Reading an antibody interface with an RNA polymerase alpha domain protein

The target is an RNA polymerase alpha subunit C-terminal domain-containing protein: MEYEDFLDKLSNPARNALEYEGINNFEKLASLRKKELLSIHGIGPKSLPIVIECLNNVGMKLRE

The starting binder is an antibody Fv, numbered sequentially along each chain: VH: QVQLVQSGAEVKKPGASVKVSCKAFGYSFANDLVHWVRQAPGQGLEWVGWISPNGRTTNYAQKFQGRVTMTRDTSISTAYMELSRLRSDDTAVYYCARLLRNIPLLIEPEYWGQGTMVTVSS VL: DIQMTQSPSSVSASVGDRVTIACRASQSVITGLNWYQQRPGKAPQLLIYAASRLQSGVPSRFSGSGSGTDFTLTINSLQPEDFATYYCQQAYSETPTFGGGTKLEIK

Predicted structure:
């Protein structure tokens, strides 16, 4: 799965929030802890399941 | 040495369009989110929008929706802002910039272009 | 969008004075607040980021404070080069916005 395919699953605010913060690939996304991800303006709890699922699809997970 | 260099001043009539360019020197442009900010004479700074590094995501200030288009060509390290249906109150200096992020994963310097004066008059 | 309100719109001061400039956000930006200096004919320059952190090369007479919605820029012992316009800018949201500016003029 491509990172752009993941971004396409998000709401526009969540997509824009990740792009604004420079989180533009799965490696950068996986470097975040859950708390850090949820602290980003525009990232709500509804985004979290999508993030986890897409990271799993590429063999990654959020930092512990 | 990093630089953002913008295209030259433009004079336009109402109803026309303008396209301003912003070229990066001294580093790879491919990972930069590029902001555009304008300033009317004697007025404050006004954020226009940004474009993502790969050019696929744009985010525009509400007042410019439907009139502004931001694009980029990473092969020549250049970003563009096009503003259509120009009015006299679009007269401003237009800046491109790499602004700081709120949650920096890396600390990166902030850079501004020199500005492009766009004058809209009949 | 998060609206940024700056006050005063202008201030006259003398070299050596202490000046404070206020910035208020329409909703909390936590500490996602930057301060810029702009001299006539020049692009803005970052002074302070994250509400209180000095950008590299900025003199220690500049300081920032505040969190949430209310922020202050302070310039201790004004120097001739400090006469410029100052802007706050929230970087908290993906739609950054600027305050209206404060012009600092020589008395």
């Amino acid at each position: 799965m491509e990172y752009e395919d993941f971004l396409d699953k998000l709401s526009n605010p969540a997509r824009n929030a990740l792009e604004y913060e420079g989180i533009n690939n799965f490696e950068k996304l996986a470097s975040l802890r859950k708390k850090e991800l949820l602290s980003i303006h525009g990232i709500g709890p509804k985004s979290l399941p999508i993030v986890i699922e897409c990271l799993n699809n590429v063999g990654m997970k959020l930092r512990e | 040495q990093v630089q953002l260099v913008q295209s030259g001043a433009e004079v336009k009539k109402p109803g026309a369009s303008v396209k301003v360019s912003c070229k990066a020197f001294g580093y790879s442009f491919a990972n930069d989110l590029v902001h555009w900010v304008r300033q009317a004479p004697g007025q404050g700074l006004e954020w226009v929008g940004w474009i993502s590094p790969n050019g696929r995501t744009t985010n525009y200030a509400q007042k410019f929706q439907g009139r502004v288009t931001m694009t980029r060509d990473t092969s020549i390290s250049t970003a563009y802002m096009e503003l259509s249906r120009l009015r006299s109150d679009d007269t401003a200096v237009y800046y491109c910039a790499r602004l700081l992020r709120n949650i920096p994963l890396l600390i990166e310097p902030e850079y501004w272009g020199q500005g492009t004066m766009v004058t809209v008059s009949s | 969008d998060i609206q940024m309100t700056q006050s005063p719109s202008s201030v006259s001061a003398s070299v050596g004075d202490r000046v404070t400039i206020a910035c208020r956000a329409s909703q909390s930006v936590i500490t996602g607040l930057n301060w810029y200096q702009q001299r006539p004919g020049k692009a803005p320059q970052l002074l302070i980021y994250a509400a209180s952190r000095l950008q590299s090369g900025v003199p220690s007479r500049f300081s920032g404070s505040g969190s949430g919605t209310d922020f202050t820029l302070t310039i201790n012992s004004l120097q001739p080069e400090d006469f410029a316009t100052y802007y706050c800018q929230q970087a908290y949201s993906e739609t950054p916005t600027f305050g209206g500016g404060t012009k600092l003029e020589i008395k």

The site centres on a target helix bearing Arg15, Asn16, Glu19, Tyr20 and Glu21, joined by Glu4 and the loop residues Ile40 and His41. Every structure and outcome here comes from computation, not measurement. Each mutant is built on, and compared with, the best design so far, the incumbent.

What happens with asparagine in place of heavy-chain Pro53, a CDR-H2 residue that grazes target Asn24? The substitution is predicted to be tolerated, and the incumbent stays. Asparagine rests more fully against Asn24, but the closer contact brings no evident benefit.

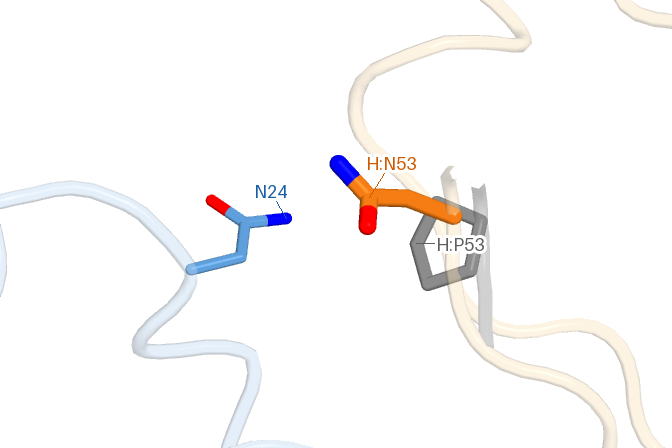
Heavy-chain Pro53 to asparagine beside target Asn24, with the old side chain gray, the new one orange and the target blue. Only one of the repeated predictions is pictured each time, with dashes for its possible hydrogen bonds; a bond that most other predictions lack is treated as absent in the text.

Light-chain Pro96, in CDR-L3, lies against target Tyr20. How does glycine fare in its place? It is predicted to be damaging and is dropped. Glycine makes no lasting contact with the target, so the proline ring probably supplies a surface for the tyrosine, and may also stiffen the loop.

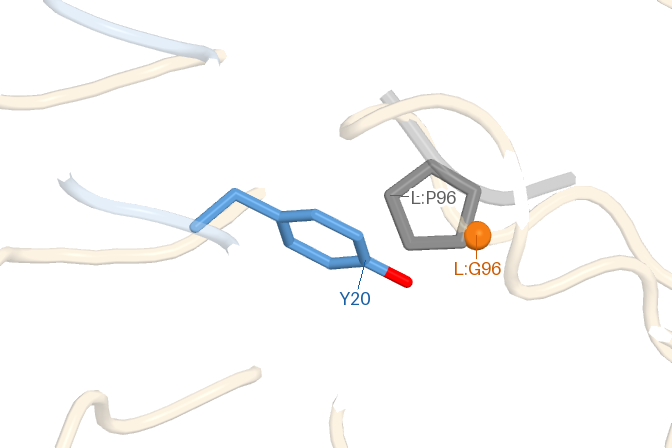
Light-chain Pro96 to glycine, with target Tyr20.

In CDR-H3, heavy-chain Ile103 touches target Glu21 and Ile40 and makes a backbone hydrogen bond to Glu21. What does leucine do in its place? This substitution is predicted to be advantageous, and the mutant becomes the incumbent. Leucine keeps the same contacts, so they do not explain the gain. Moving the branch away from the backbone may ease the fit.

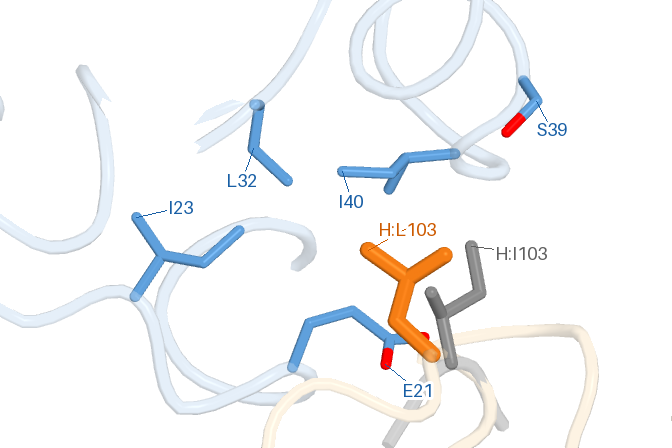
Heavy-chain Ile103 to leucine, among target Glu21, Ile23, Leu32, Ser39 and Ile40.

What about proline in place of heavy-chain Arg101, which leans on target Glu21 and hydrogen-bonds to its backbone? Predicted to be advantageous, proline joins Leu103 in the incumbent. It still touches Glu21, without the bond, while heavy-chain Thr57 gains a hydrogen bond to target Glu19. Proline may hold CDR-H3 in a shape that suits the site.

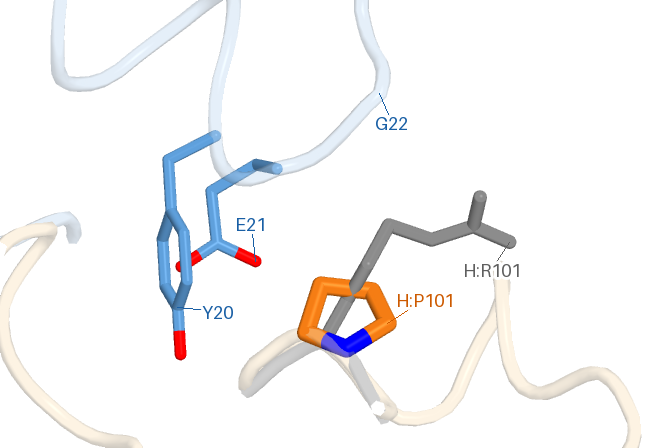
Heavy-chain Arg101 to proline, with target Tyr20, Glu21 and Gly22.

Light-chain Ser93 sits against target His41. What follows from arginine in its place? The change is predicted to be severely damaging and is discarded. The antibody adopts a different pose, with arginine just brushing target Asn25. A long, charged side chain probably cannot be accommodated where serine sat.

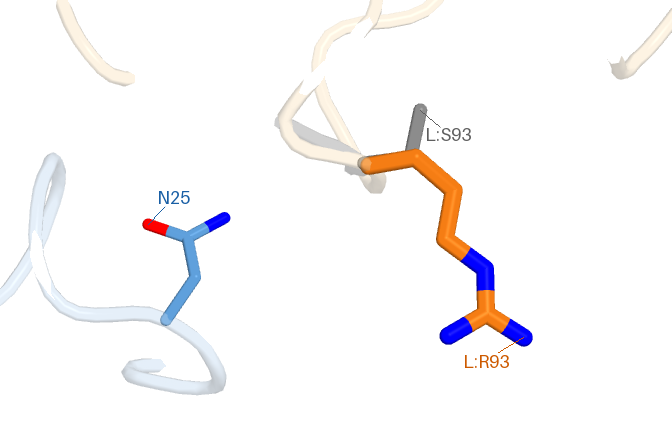
Light-chain Ser93 to arginine near target Asn25, with the old binder laid onto the new pose.

Heavy-chain Asn102 makes a backbone hydrogen bond to target Glu21. Does phenylalanine in its place make a difference? It is predicted to be tolerated, leaving the incumbent unchanged. The bond survives, as a backbone bond can when the side chain changes. The ring meets target Ser39 and heavy-chain Pro101 now touches target Tyr20, with no net gain.

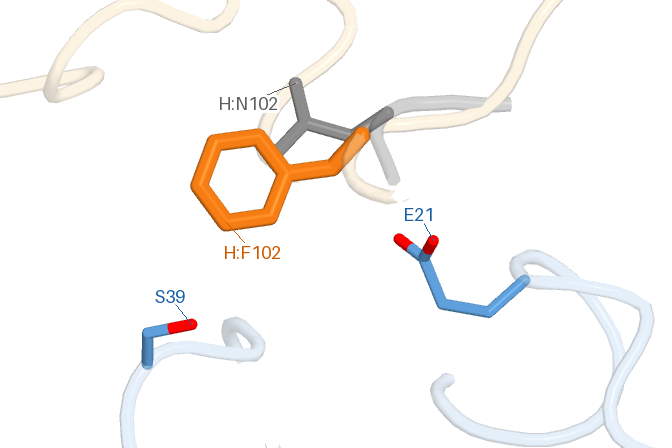
Heavy-chain Asn102 to phenylalanine, with target Glu21 and Ser39.

In CDR-H2, heavy-chain Thr57 hydrogen-bonds to target Arg15 and Glu19 and nestles against the latter. How does tyrosine do in its place? This mutant is set aside, as the substitution is predicted to be highly damaging. The pose changes, and tyrosine lies on target Val58. Its much longer side chain probably cannot reproduce threonine's close polar contacts.

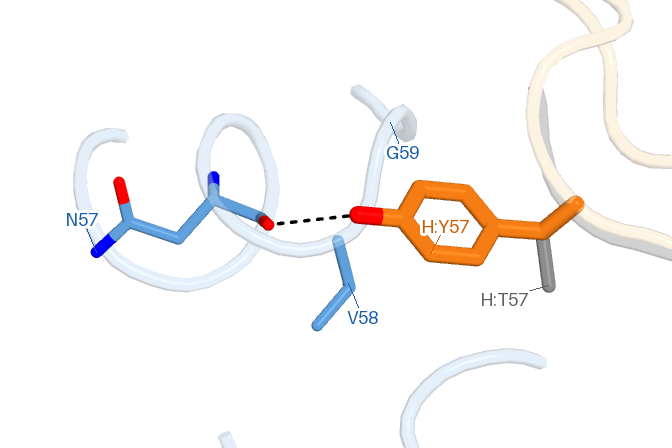
Heavy-chain Thr57 to tyrosine near target Asn57, Val58 and Gly59, with the old binder laid onto the new pose.

And isoleucine in place of heavy-chain Leu105, a CDR-H3 residue that skims target Glu36? The exchange is predicted to be tolerated, and leucine stays. Isoleucine makes only glancing contact with target Ser31, Leu32 and Glu36, which suggests that branching matters little at this edge.

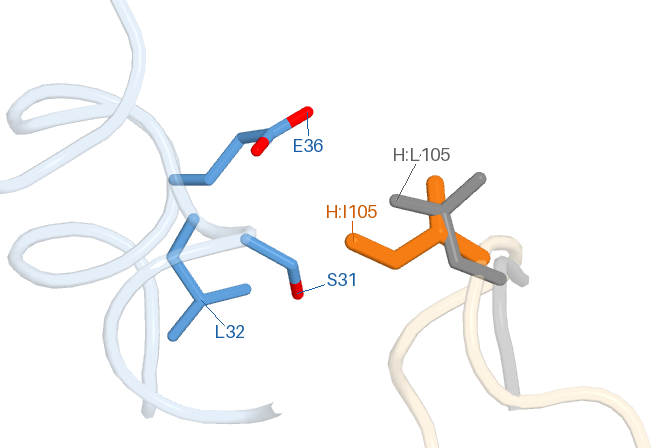
Heavy-chain Leu105 to isoleucine, with target Ser31, Leu32 and Glu36.

In the incumbent, heavy-chain Ser52 of CDR-H2 only just reaches target Glu19. What would aspartate do in its place? It is predicted to be strongly damaging and is not kept. Aspartate presses against Glu19, and heavy-chain Thr57 loses its hydrogen bond to that residue. Repulsion between the carboxylates likely outweighs two gains: heavy-chain Leu33 touches Glu19, and heavy-chain Arg56 forms a salt bridge with target Glu4.

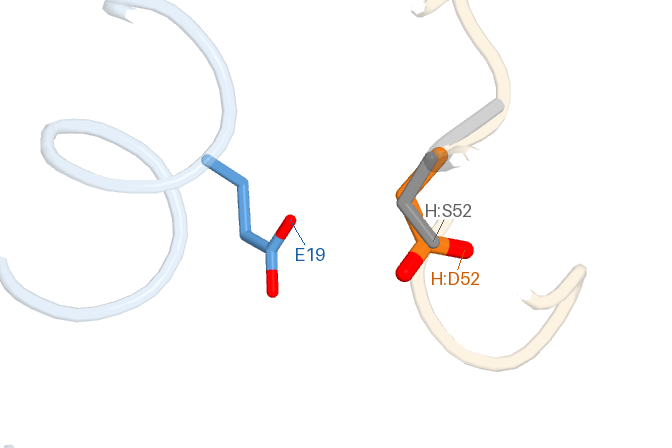
Heavy-chain Ser52 to aspartate, with target Glu19.

How about asparagine in place of that same Ser52, at the fringe of target Glu19? This is predicted to be tolerated, and serine remains. Asparagine contacts and hydrogen-bonds to Glu19, which heavy-chain Leu33 also touches, while heavy-chain Thr57 loses both its bond and its packing there. The trade looks even. Since asparagine is about the size of aspartate, charge is the likelier cause of aspartate's penalty.

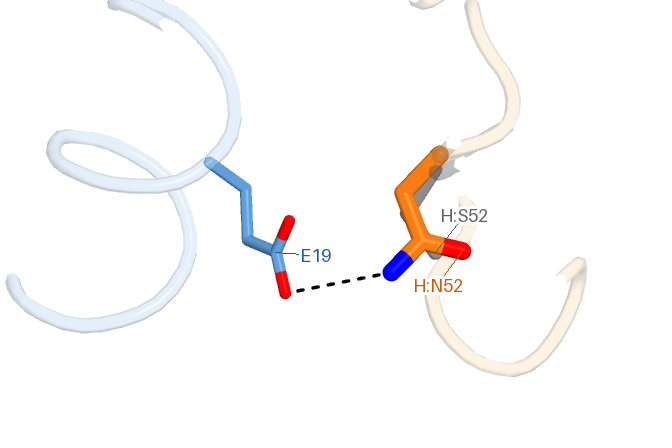
Heavy-chain Ser52 to asparagine, with target Glu19.

Light-chain Tyr92 rests on target His41. What comes of phenylalanine in its place? The substitution is predicted to be tolerated, and the incumbent holds. Phenylalanine keeps the contact, so the ring appears sufficient without its hydroxyl.

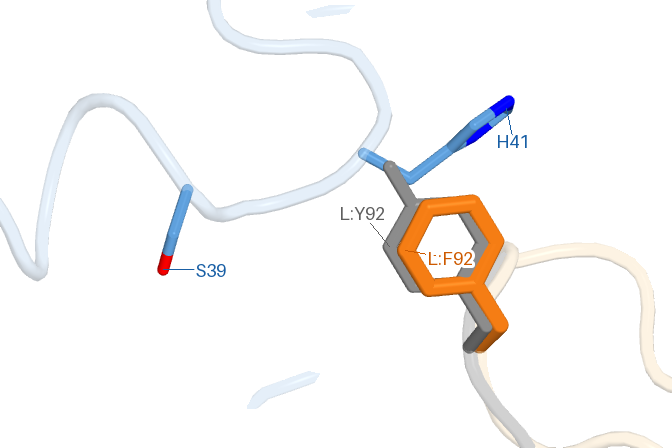
Light-chain Tyr92 to phenylalanine, with target Ser39 and His41.

Light-chain Glu94 lies against target Asn16 and Tyr20 and hydrogen-bonds to target His41. What should we expect from lysine in its place? Lysine is predicted to be damaging and is left behind. It keeps the packing and lacks the bond, though that loss need not be the cause. A long, positively charged side chain may simply suit this spot poorly.

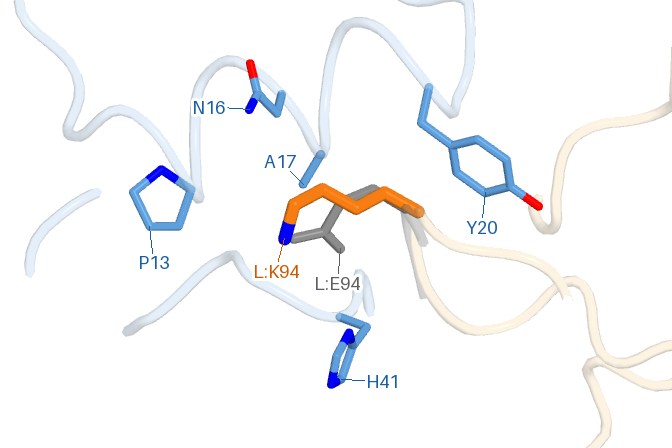
Light-chain Glu94 to lysine, among target Pro13, Asn16, Ala17, Tyr20 and His41.

What of lysine in place of heavy-chain Thr57, the hydrogen-bond partner of target Arg15 and Glu19? It is predicted to be severely damaging, so threonine stays. Although lysine could in principle pair with Glu19, the antibody settles differently, with lysine against target Val58 and Met60. As with tyrosine, length is a plausible obstacle.

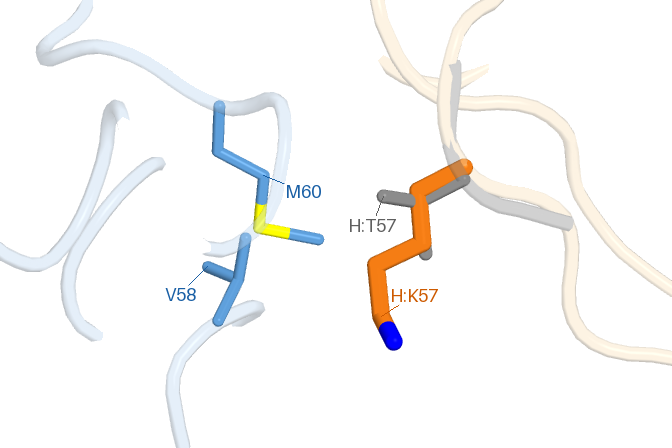
Heavy-chain Thr57 to lysine near target Val58 and Met60, with the old binder laid onto the new pose.

Heavy-chain Leu33, in CDR-H1, contacts target Tyr20. How does phenylalanine serve in its place? The change is predicted to be damaging, and the incumbent stands. The pose shifts, bringing phenylalanine to target Glu27, Ala30 and Met60. Heavy-chain Trp50 loses contact with target Asn16 and Glu19, and heavy-chain Thr57 loses its bond to target Arg15. The larger ring probably crowds the space around Tyr20.

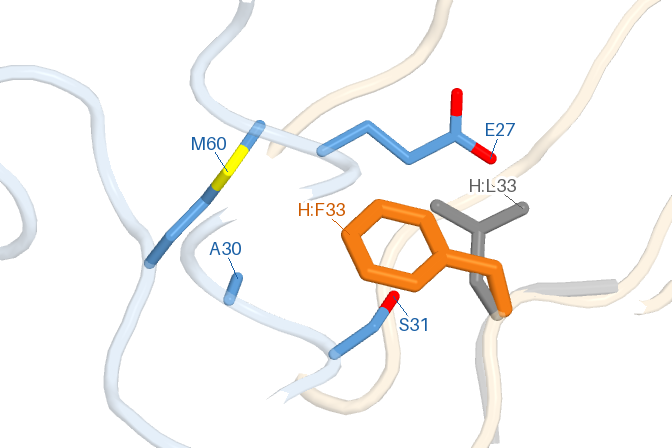
Heavy-chain Leu33 to phenylalanine near target Glu27, Ala30, Ser31 and Met60, with the old binder laid onto the new pose.

What happens with serine in place of light-chain Glu94, which touches target Asn16 and Tyr20 and bonds to target His41? Serine is predicted to be advantageous and enters the incumbent. It keeps both packing contacts without the His41 bond, so that bond appears dispensable. Elsewhere, heavy-chain Arg56 gains a salt bridge with target Glu4, and heavy-chain Leu105 meets target Leu32. A small, neutral residue may let the whole antibody seat better than glutamate or lysine allows.

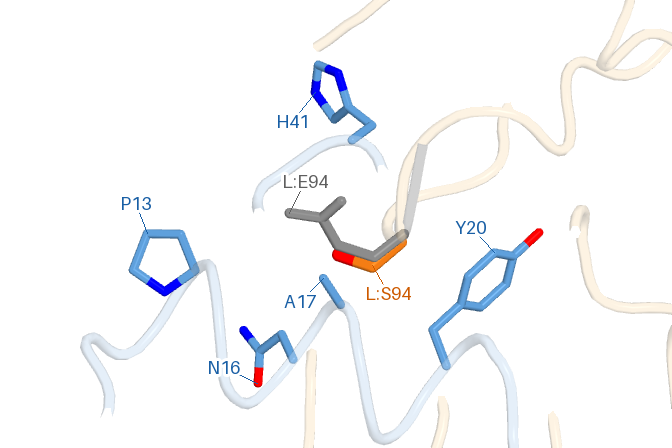
Light-chain Glu94 to serine, among target Pro13, Asn16, Ala17, Tyr20 and His41.

The best design overall carries heavy-chain Pro101 and Leu103 with light-chain Ser94. It is predicted to be far better than the start, with a confidently modelled interface: VH: QVQLVQSGAEVKKPGASVKVSCKAFGYSFANDLVHWVRQAPGQGLEWVGWISPNGRTTNYAQKFQGRVTMTRDTSISTAYMELSRLRSDDTAVYYCARLLPNLPLLIEPEYWGQGTMVTVSS VL: DIQMTQSPSSVSASVGDRVTIACRASQSVITGLNWYQQRPGKAPQLLIYAASRLQSGVPSRFSGSGSGTDFTLTINSLQPEDFATYYCQQAYSSTPTFGGGTKLEIK

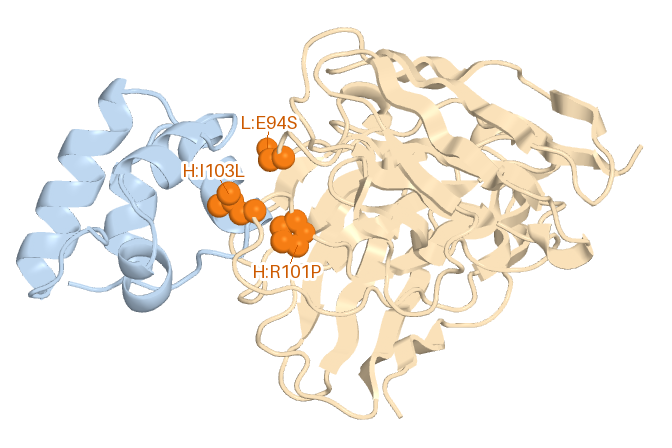
The final complex, with the target pale blue, the binder pale orange and side chains that differ from the start as orange spheres.

So what does this target want from a binder? The predictions favor a snug enclosure for target Tyr20, built from heavy-chain Leu33, His35 and Trp50 and light-chain Ser94 and Pro96, with a backbone hydrogen bond from light-chain Ala91. They favor short, polar threonine at heavy-chain 57 for target Arg15 and Glu19, while heavy-chain Asn54 and Arg56 engage target Glu4. Around target Glu21, they favor proline at heavy-chain 101, backbone bonds from 102 and 103, and leucine at 103 reaching target Ile40. Beside target His41, either tyrosine or phenylalanine serves at light-chain 92, followed by small, neutral serines at 93 and 94.

The predictions disfavor a negative charge at heavy-chain 52, long side chains at heavy-chain 57 and a bulky ring at heavy-chain 33. In the light chain, they disfavor long, positive residues at 93 or 94 and glycine at 96. Throughout, they appear to reward a fit that preserves the pose more than any single added contact.